# An antibody Fv against a bacterial winged helix protein

The binder covers a patch where helices meet a short acidic loop on its target, a bacterial winged helix DNA-binding domain-containing protein. The helices present nonpolar side chains bordered by charged ones, and the loop offers backbone groups for hydrogen bonding.

Target sequence: MFKELNPILHSQLRLAIMSILLTVEEAEFVYLKEKTQSTAGNLSVQLDKLSEAGYIEVEKSFVGKRPRTACRITAGGRKAMEEYVETLKEYLSGL

Starting Fv: VH: QVQLLESGGGLVQPGGSLRLSCAASGFEFSYKPMSWVRQAPGKGLEWVSGIKGLLDSTYYADSVKGRFTISRDNSKNTLYLQMNSLRAEDTAVYYCARLRIKASTGEGYAYWGQGTLVTVSS VL: QSVLTQPPSASGTPGQRVTISCSGSSSNIGGYDVSWYQQLPGTAPKLLIYKNSNRASGVPDRFSGSKSGTSASLAISGLQSEDEADYYCSAYDSIIGFFVFGGGTKLTVL

Here is the predicted structure of the unmutated complex.
């Protein structure tokens, strides 16, 4: 029987965010917005959801008067992504 | 302090095999993009192979496809290059290189090992 | 065969400005950032410029980079004897799926 895909990660935008964060030490909001081609409002909502789940850490600061937001994947987020992919492989191979 | 240390180079006959290793430390190694880049004596840099992402997707230059296999062991923080069916033109210094550590600062190979020499000669 | 094209050599005298070109295509420089590397004899390459124009840590102000269309340029002003080295451009290429290099430019300081 197929396991449930993690609903926090089963989102096109949240999956893309996590996939990027796996490959870098950190990423700024503007970089994530560019790479995911998302709106600032939607991206902010999705980062909040990932942070509430414990999958990322978000650091908000300023460079001068300009706000800066940087994100890092947590150990929990990395493990959740590993499990998501293992479950997805069962879906793709169990046909 | 990111460190990359290549090993496994040496003298091998044409048609032979060799496995290179790159021990990595000072960063979270798993899933990060890594490459092998080579430089034949007196020649320029040539990208050889890369690996990245959660699936460890692999990429190869046309000159090595079917002969070389990149892999890594995330539990050992080690990158590998298995080289089979070696030819004289594969003679080069092989570098292990890591792409940048922060996405906000752009793309590039910020970290390099010192290289390991592979000589393919009869 | 290099995907990115550089002149094989360049030269200048101390104090002069020298430029090194890098020509690519829409699959690489046209859509992606350029980085530049300096390689002194017997050493591993060192990142010099990233994201087209940003200097890596410790790189003097006399090094600068730019990009226009499918071409990029490295400029060295106030040329010094220690600038004698090989210089490589690099960019991601969407067809290959990873970063590629130019053929390199040997800079001689006369």

All structures and binding outcomes here are computational estimates, and none has been measured. Residues are numbered sequentially along each chain, not by an antibody scheme.

At the start, heavy-chain E28, Y31, K32 and P33 of CDR-H1 lie across target L22, T23, V24, R78 and E82. Heavy-chain L54 of CDR-H2 rests on the helices, while CDR-H3 runs along target E25 and E26. Each step modifies the template, meaning the best design so far, and is compared with it.

## CDR-H1 and CDR-H2 on the helices

Step 1 is heavy-chain L54I, and its outcome is a predicted gain in binding. Isoleucine sits against target L22, M81, E82 and V85, just as leucine does, and heavy-chain I101 picks up a contact with target Y31. Since the partners of position 54 are the same, the β-branched shape may simply fit this mostly nonpolar patch better. The substitution enters the template.

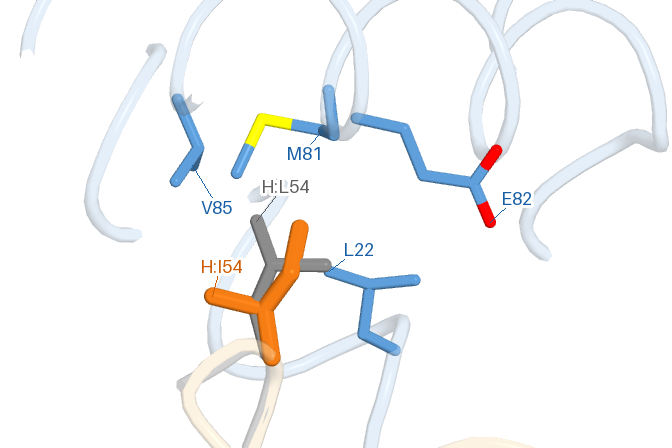
Heavy-chain L54I beside target L22, M81, E82 and V85, with the old side chain gray, the new one orange and target residues blue. The close-ups each come from a single predicted structure, whose polar contacts are dashed; the discussion ignores those that don't recur across predictions.

For step 2, heavy-chain L55S, predicted binding is greatly weakened relative to the template. The leucine only grazes target V85 and K89, yet the serine variant cannot be placed reliably on the target. Such light contact hardly explains the loss, so leucine may also support CDR-H2 or shelter its neighbor at position 54. Leucine stays.

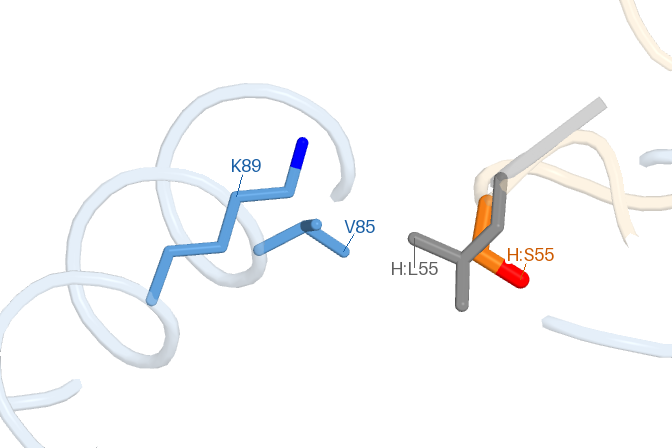
Heavy-chain L55S with target V85 and K89.

Step 3 sets heavy-chain K32T against the template, and the variant is predicted to bind far more weakly. Lysine hydrogen-bonds to the backbone of target L22 and lies against L22, T23 and V24. With threonine, no dependable pose emerges. The short, branched side chain probably cannot reach that backbone, and it lacks lysine's charge. It is not kept.

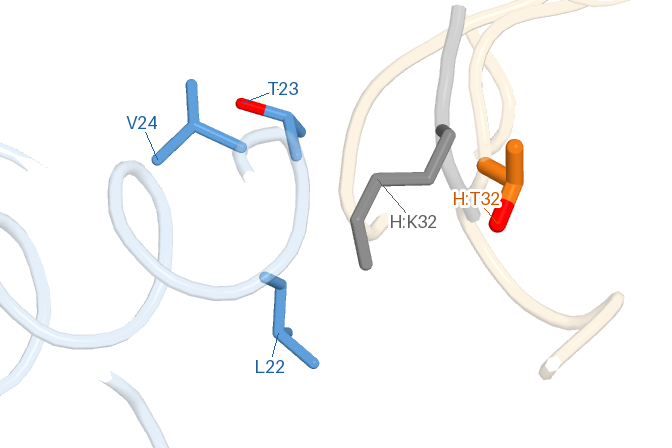
Heavy-chain K32T with target L22, T23 and V24.

In step 4, the expected effect of heavy-chain G53D+L55G is much weaker binding. In the template, heavy-chain G53 brushes target T23, and heavy-chain L55 brushes target V85 and K89. The variant's placement is uncertain. Aspartate may crowd the interface, but losing the leucine is already costly in step 2, so the blame cannot be divided. Both are set aside.

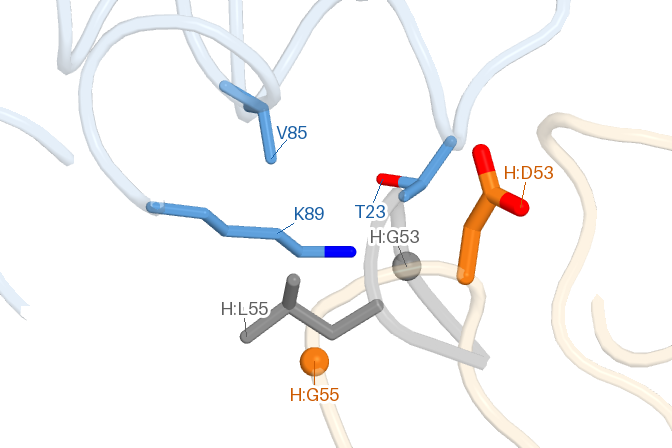
Heavy-chain G53D+L55G laid onto the template's pose, with target T23, V85 and K89.

## The charged rim, CDR-H3 and the light chain

Step 5, heavy-chain E28A+R100K, results in a predicted loss of binding. In the template, heavy-chain E28 forms a salt bridge with target R78, as heavy-chain R100 does with target E25. Alanine makes no lasting contact, while lysine still touches E25 without the bridge. Heavy-chain K32 also loses target V24, and heavy-chain I101 loses target Y31. Poorer charge pairing is a plausible cause, though neither substitution is tested alone. The template stands.

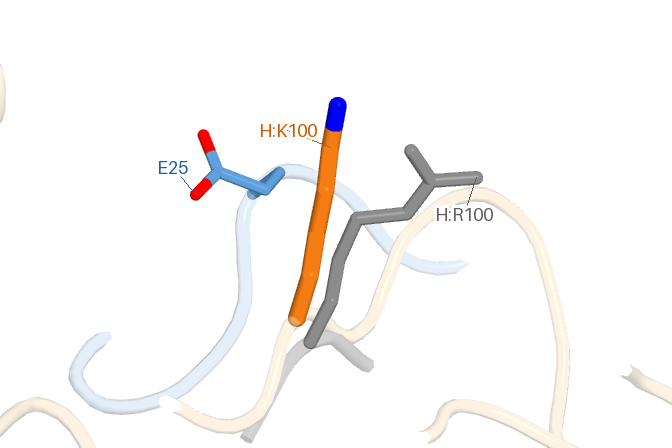
Heavy-chain R100K with target E25.

Step 6 combines heavy-chain L99P + light-chain F99N, and computed binding improves on the template. Neither position, in CDR-H3 and CDR-L3 respectively, holds a contact with the target before or after. The changes gather around target E25: heavy-chain I101 now lies against it, heavy-chain R100 no longer does, and heavy-chain R98 loses its packing and salt bridge there.

These shifts do not readily explain a gain. Proline restricts the backbone and asparagine replaces a bulky ring, so either might alter how the loops settle. The pair is carried forward together.

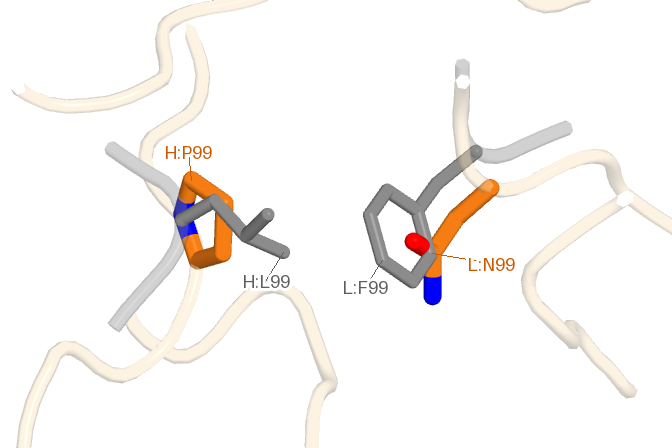
Heavy-chain L99P + light-chain F99N, with no target residue near enough to draw.

In step 7, the heavy-chain I101L variant is predicted to bind more tightly than the template. Both residues rest on target V24 and E25 and make a backbone-to-backbone hydrogen bond with E25. With leucine, the backbone also bonds to target E26. Moving the side-chain branch away from the main chain may let CDR-H3 align more comfortably with the target loop. Leucine is adopted.

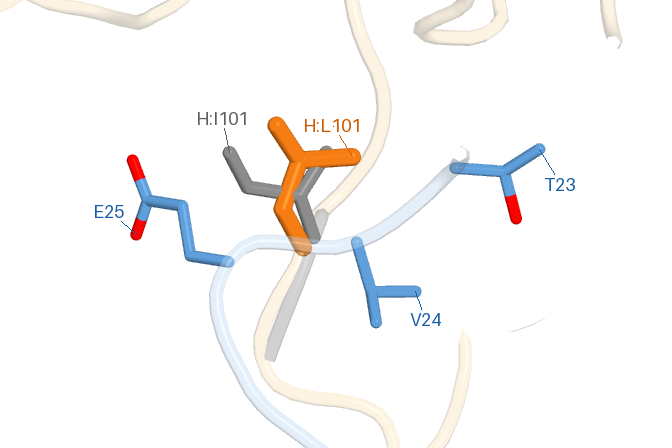
Heavy-chain I101L with target T23, V24 and E25.

Step 8, light-chain S53N, is expected to leave binding about the same. This CDR-L2 position has no persistent target contact as either serine or asparagine, consistent with a mild polar exchange outside the interface. The template keeps serine.

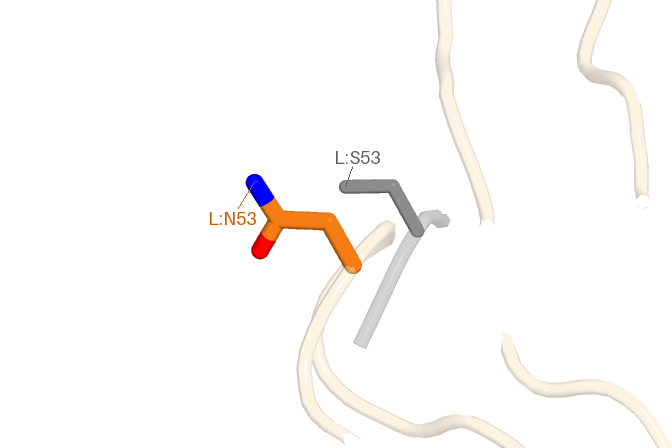
Light-chain S53N, with no target residue near enough to draw.

The outcome of step 9, heavy-chain G106D, is a modelled gain in binding. Neither residue engages the target steadily. Elsewhere, heavy-chain S104 comes to rest on target Y31, while heavy-chain K32 stops packing against target L22 and heavy-chain L101 against target E25. The backbone bond from heavy-chain A103 to target E26 also goes.

Replacing a flexible glycine may favor a different CDR-H3 shape. Attraction to nearby target K35 is conceivable too, although no salt bridge appears. Aspartate joins the template.

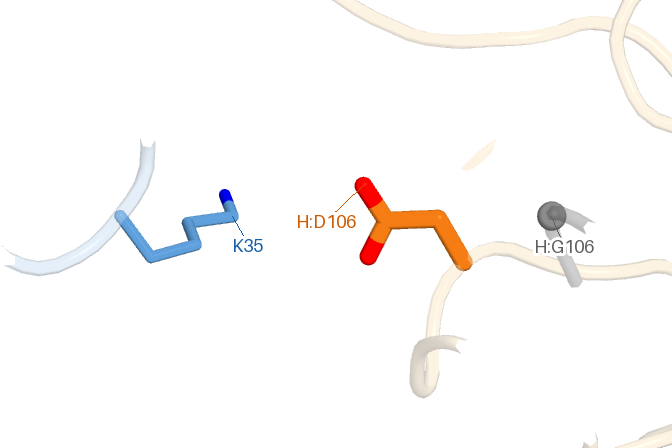
Heavy-chain G106D with target K35, the old binder laid onto the new pose.

## Around target L22 and the adjoining loop

With heavy-chain K32Q in step 10, predicted binding falls far below the template's. Glutamine preserves the hydrogen bond to the target L22 backbone and the contact with T23, but loses V24. The salt bridges from heavy-chain E28 to target R78 and from heavy-chain R98 to target E25, both present in this template, disappear. Heavy-chain L101 regains target E25, and heavy-chain A103 its bond to target E26.

The hydrogen bond to L22 therefore seems insufficient on its own, and lysine's charge or reach probably matters too. Lysine remains.

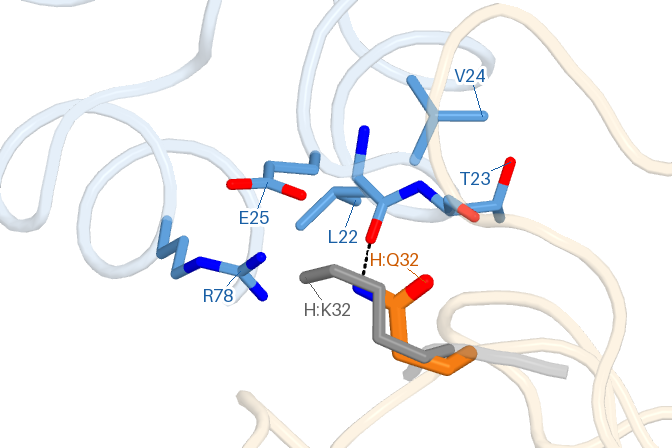
Heavy-chain K32Q with target L22, T23, V24, E25 and R78.

Step 11 compares heavy-chain Y31I with the template, and the variant is computed to bind much more weakly. Tyrosine lies against target L22 and E82 and hydrogen-bonds to E82. The isoleucine variant yields no trustworthy pose. Hydrophobicity alone apparently cannot replace a flat ring tipped with a hydroxyl, and tyrosine is retained.

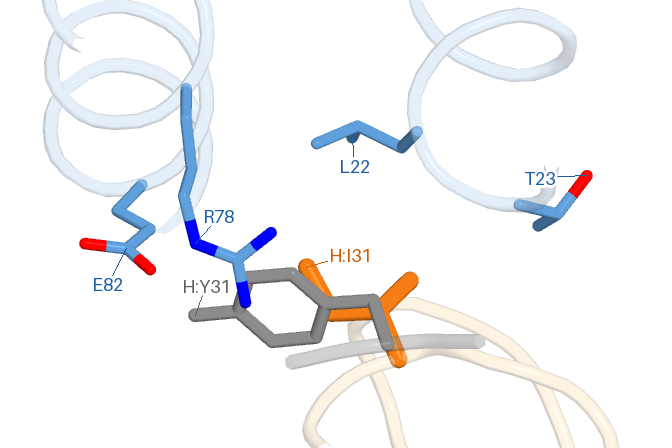
Heavy-chain Y31I with target L22, T23, R78 and E82.

In step 12, the expected effect of heavy-chain L101I is weaker binding. Isoleucine keeps the contact with target V24 and the backbone bond to E25, and even adds packing against E25, so the contacts do not explain the loss. The result agrees with step 7, although leucine's bond to target E26 is absent from this template and is thus unlikely to be its whole advantage. Leucine stays.

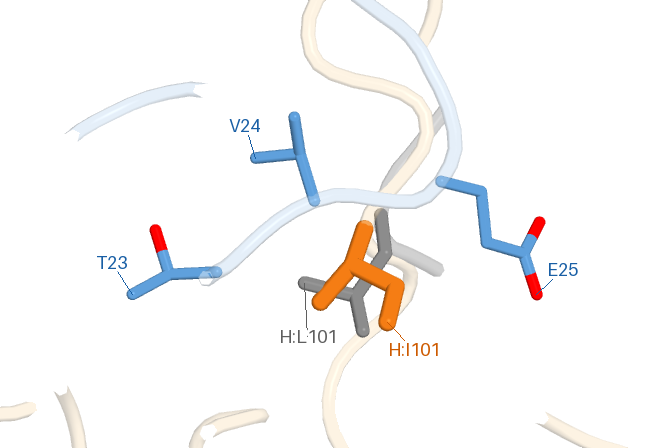
Heavy-chain L101I with target T23, V24 and E25.

Step 13, heavy-chain I54K, brings a large predicted loss of binding. Isoleucine nestles among target L22, M81, E82 and V85, whereas the lysine variant has no well-defined placement. Although E82 could offer a charge partner, burying an ammonium group among the nonpolar residues probably costs too much. The substitution is dropped.

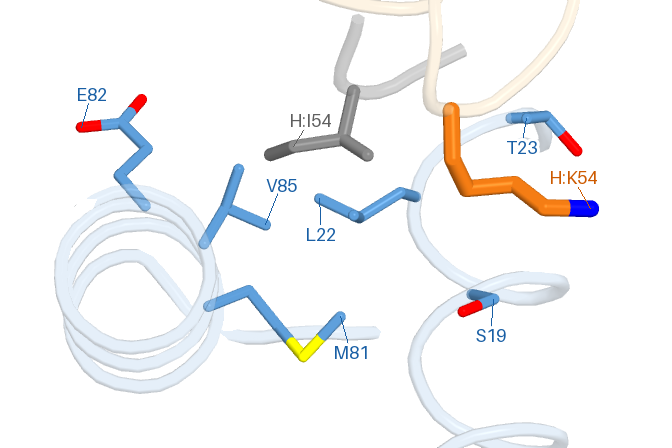
Heavy-chain I54K with target S19, L22, T23, M81, E82 and V85.

For step 14, heavy-chain K32G, modelled binding is weakened relative to the template. Glycine only skims target T23, giving up the bond to L22 and the contact with V24. Heavy-chain R98, L101 and S104 lose their respective contacts with target E25, V24 and Y31, while heavy-chain A103 meets target V24 and A27 and bonds to the E26 backbone.

This rearrangement of CDR-H3 may partly compensate, which could be why glycine costs less than threonine or glutamine. The template still keeps lysine.

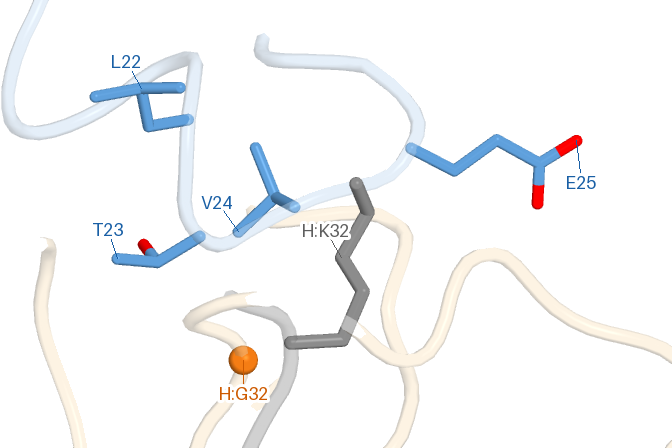
Heavy-chain K32G with target L22, T23, V24 and E25.

In step 15, the heavy-chain Y31A+I54H variant is predicted to bind far more weakly than the template. Both original residues cover target L22 and E82, and without them the complex cannot be modelled with confidence. Alanine removes the ring and hydroxyl, while histidine brings a polar ring to a largely nonpolar patch. The loss fits steps 11 and 13, but each substitution's share is unknown. Neither is kept.

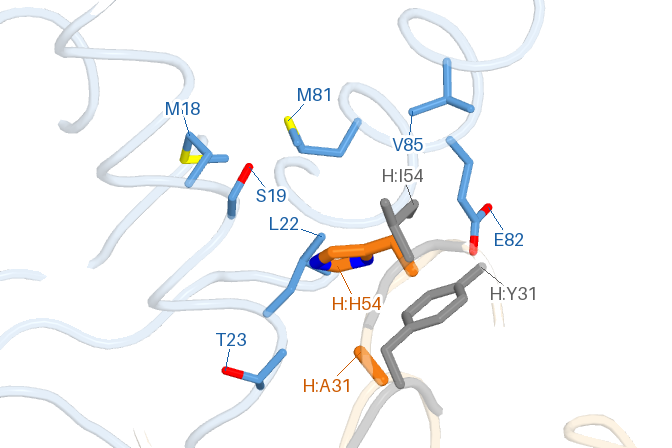
Heavy-chain Y31A+I54H laid onto the template's pose, with target residues including L22, M81, E82 and V85.

## CDR-H3 beside target V24 and E25

Step 16, heavy-chain L101V, is expected to weaken binding. Valine retains the contact with target V24 and the backbone bond to E25, and also leans on E25. Heavy-chain A103 regains its bond to target E26, but heavy-chain S104 leaves target Y31. Valine is β-branched like isoleucine, a shape that may suit this stretch of loop less well. The template is unchanged.

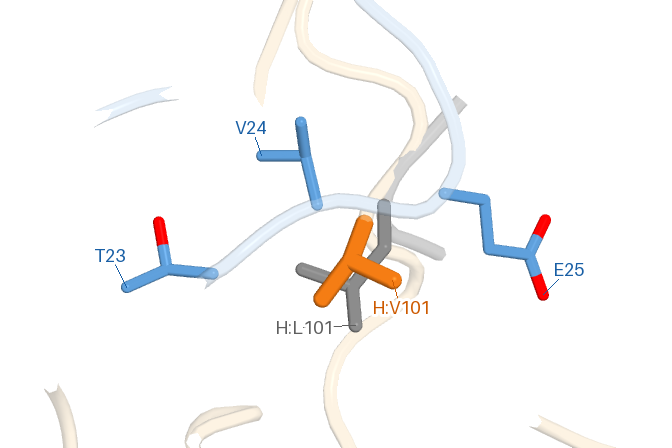
Heavy-chain L101V with target T23, V24 and E25.

The outcome of step 17, heavy-chain L101F, is a computed loss of binding. Phenylalanine preserves leucine's contact with target V24 and backbone bond to E25, and adds packing against E25. Again the contacts give no clear reason. Because phenylalanine is not β-branched, the broader inference is that leucine's particular size and shape fit best among those tried. Leucine is retained.

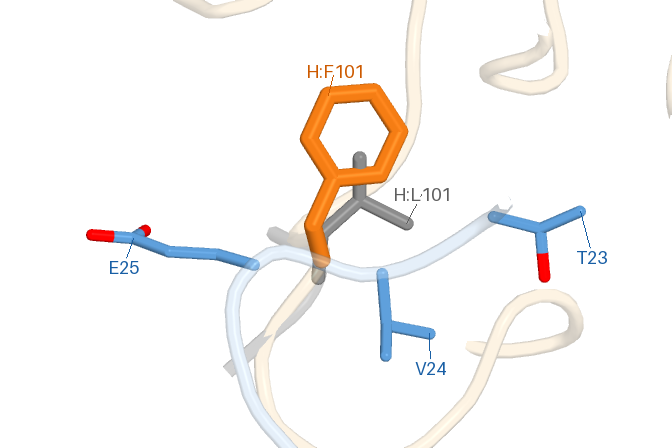
Heavy-chain L101F with target T23, V24 and E25.

## The whole interface

The best design is the template from step 9, carrying heavy-chain L54I+L99P+I101L+G106D and light-chain F99N. It is predicted to bind far better than the starting Fv, and its interface is modelled with confidence.

Final Fv: VH: QVQLLESGGGLVQPGGSLRLSCAASGFEFSYKPMSWVRQAPGKGLEWVSGIKGILDSTYYADSVKGRFTISRDNSKNTLYLQMNSLRAEDTAVYYCARPRLKASTDEGYAYWGQGTLVTVSS VL: QSVLTQPPSASGTPGQRVTISCSGSSSNIGGYDVSWYQQLPGTAPKLLIYKNSNRASGVPDRFSGSKSGTSASLAISGLQSEDEADYYCSAYDSIIGFNVFGGGTKLTVL

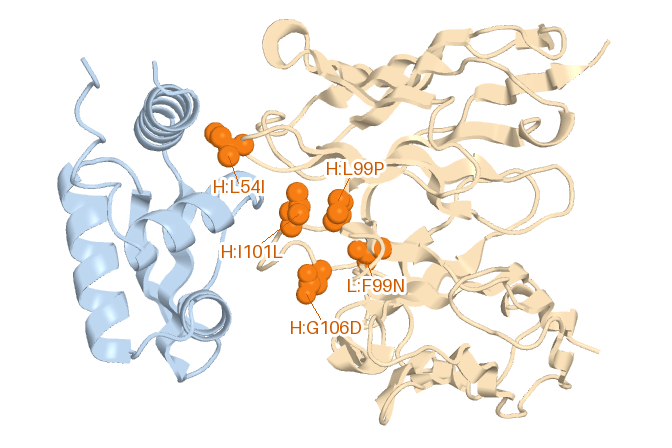
The final complex, with the target pale blue, the binder pale orange and side chains that differ from the start as orange spheres.

The predictions favor an interface carried by the heavy chain. On the helices, they prefer heavy-chain I54 against target L22, M81 and V85, heavy-chain Y31 hydrogen-bonded to target E82, and the long, positive heavy-chain K32 reaching the target L22 backbone. Along the loop, they prefer heavy-chain L101, resting on target V24 with its backbone paired to E25.

Around this core, heavy-chain E28 and R98 form salt bridges with target R78 and E25, heavy-chain P33 and T105 cover target T23, and heavy-chain S104 meets target Y31. Heavy-chain D106 and the pairing of heavy-chain P99 with light-chain N99 are also favored, perhaps through loop shape.

On the heavy chain, the predictions argue against lysine at position 54, a small residue at 55, replacing Y31 or K32, and removing the rim salt bridges together. They also disfavor isoleucine, valine and phenylalanine at 101, where added contact with the target does not bring better predicted binding.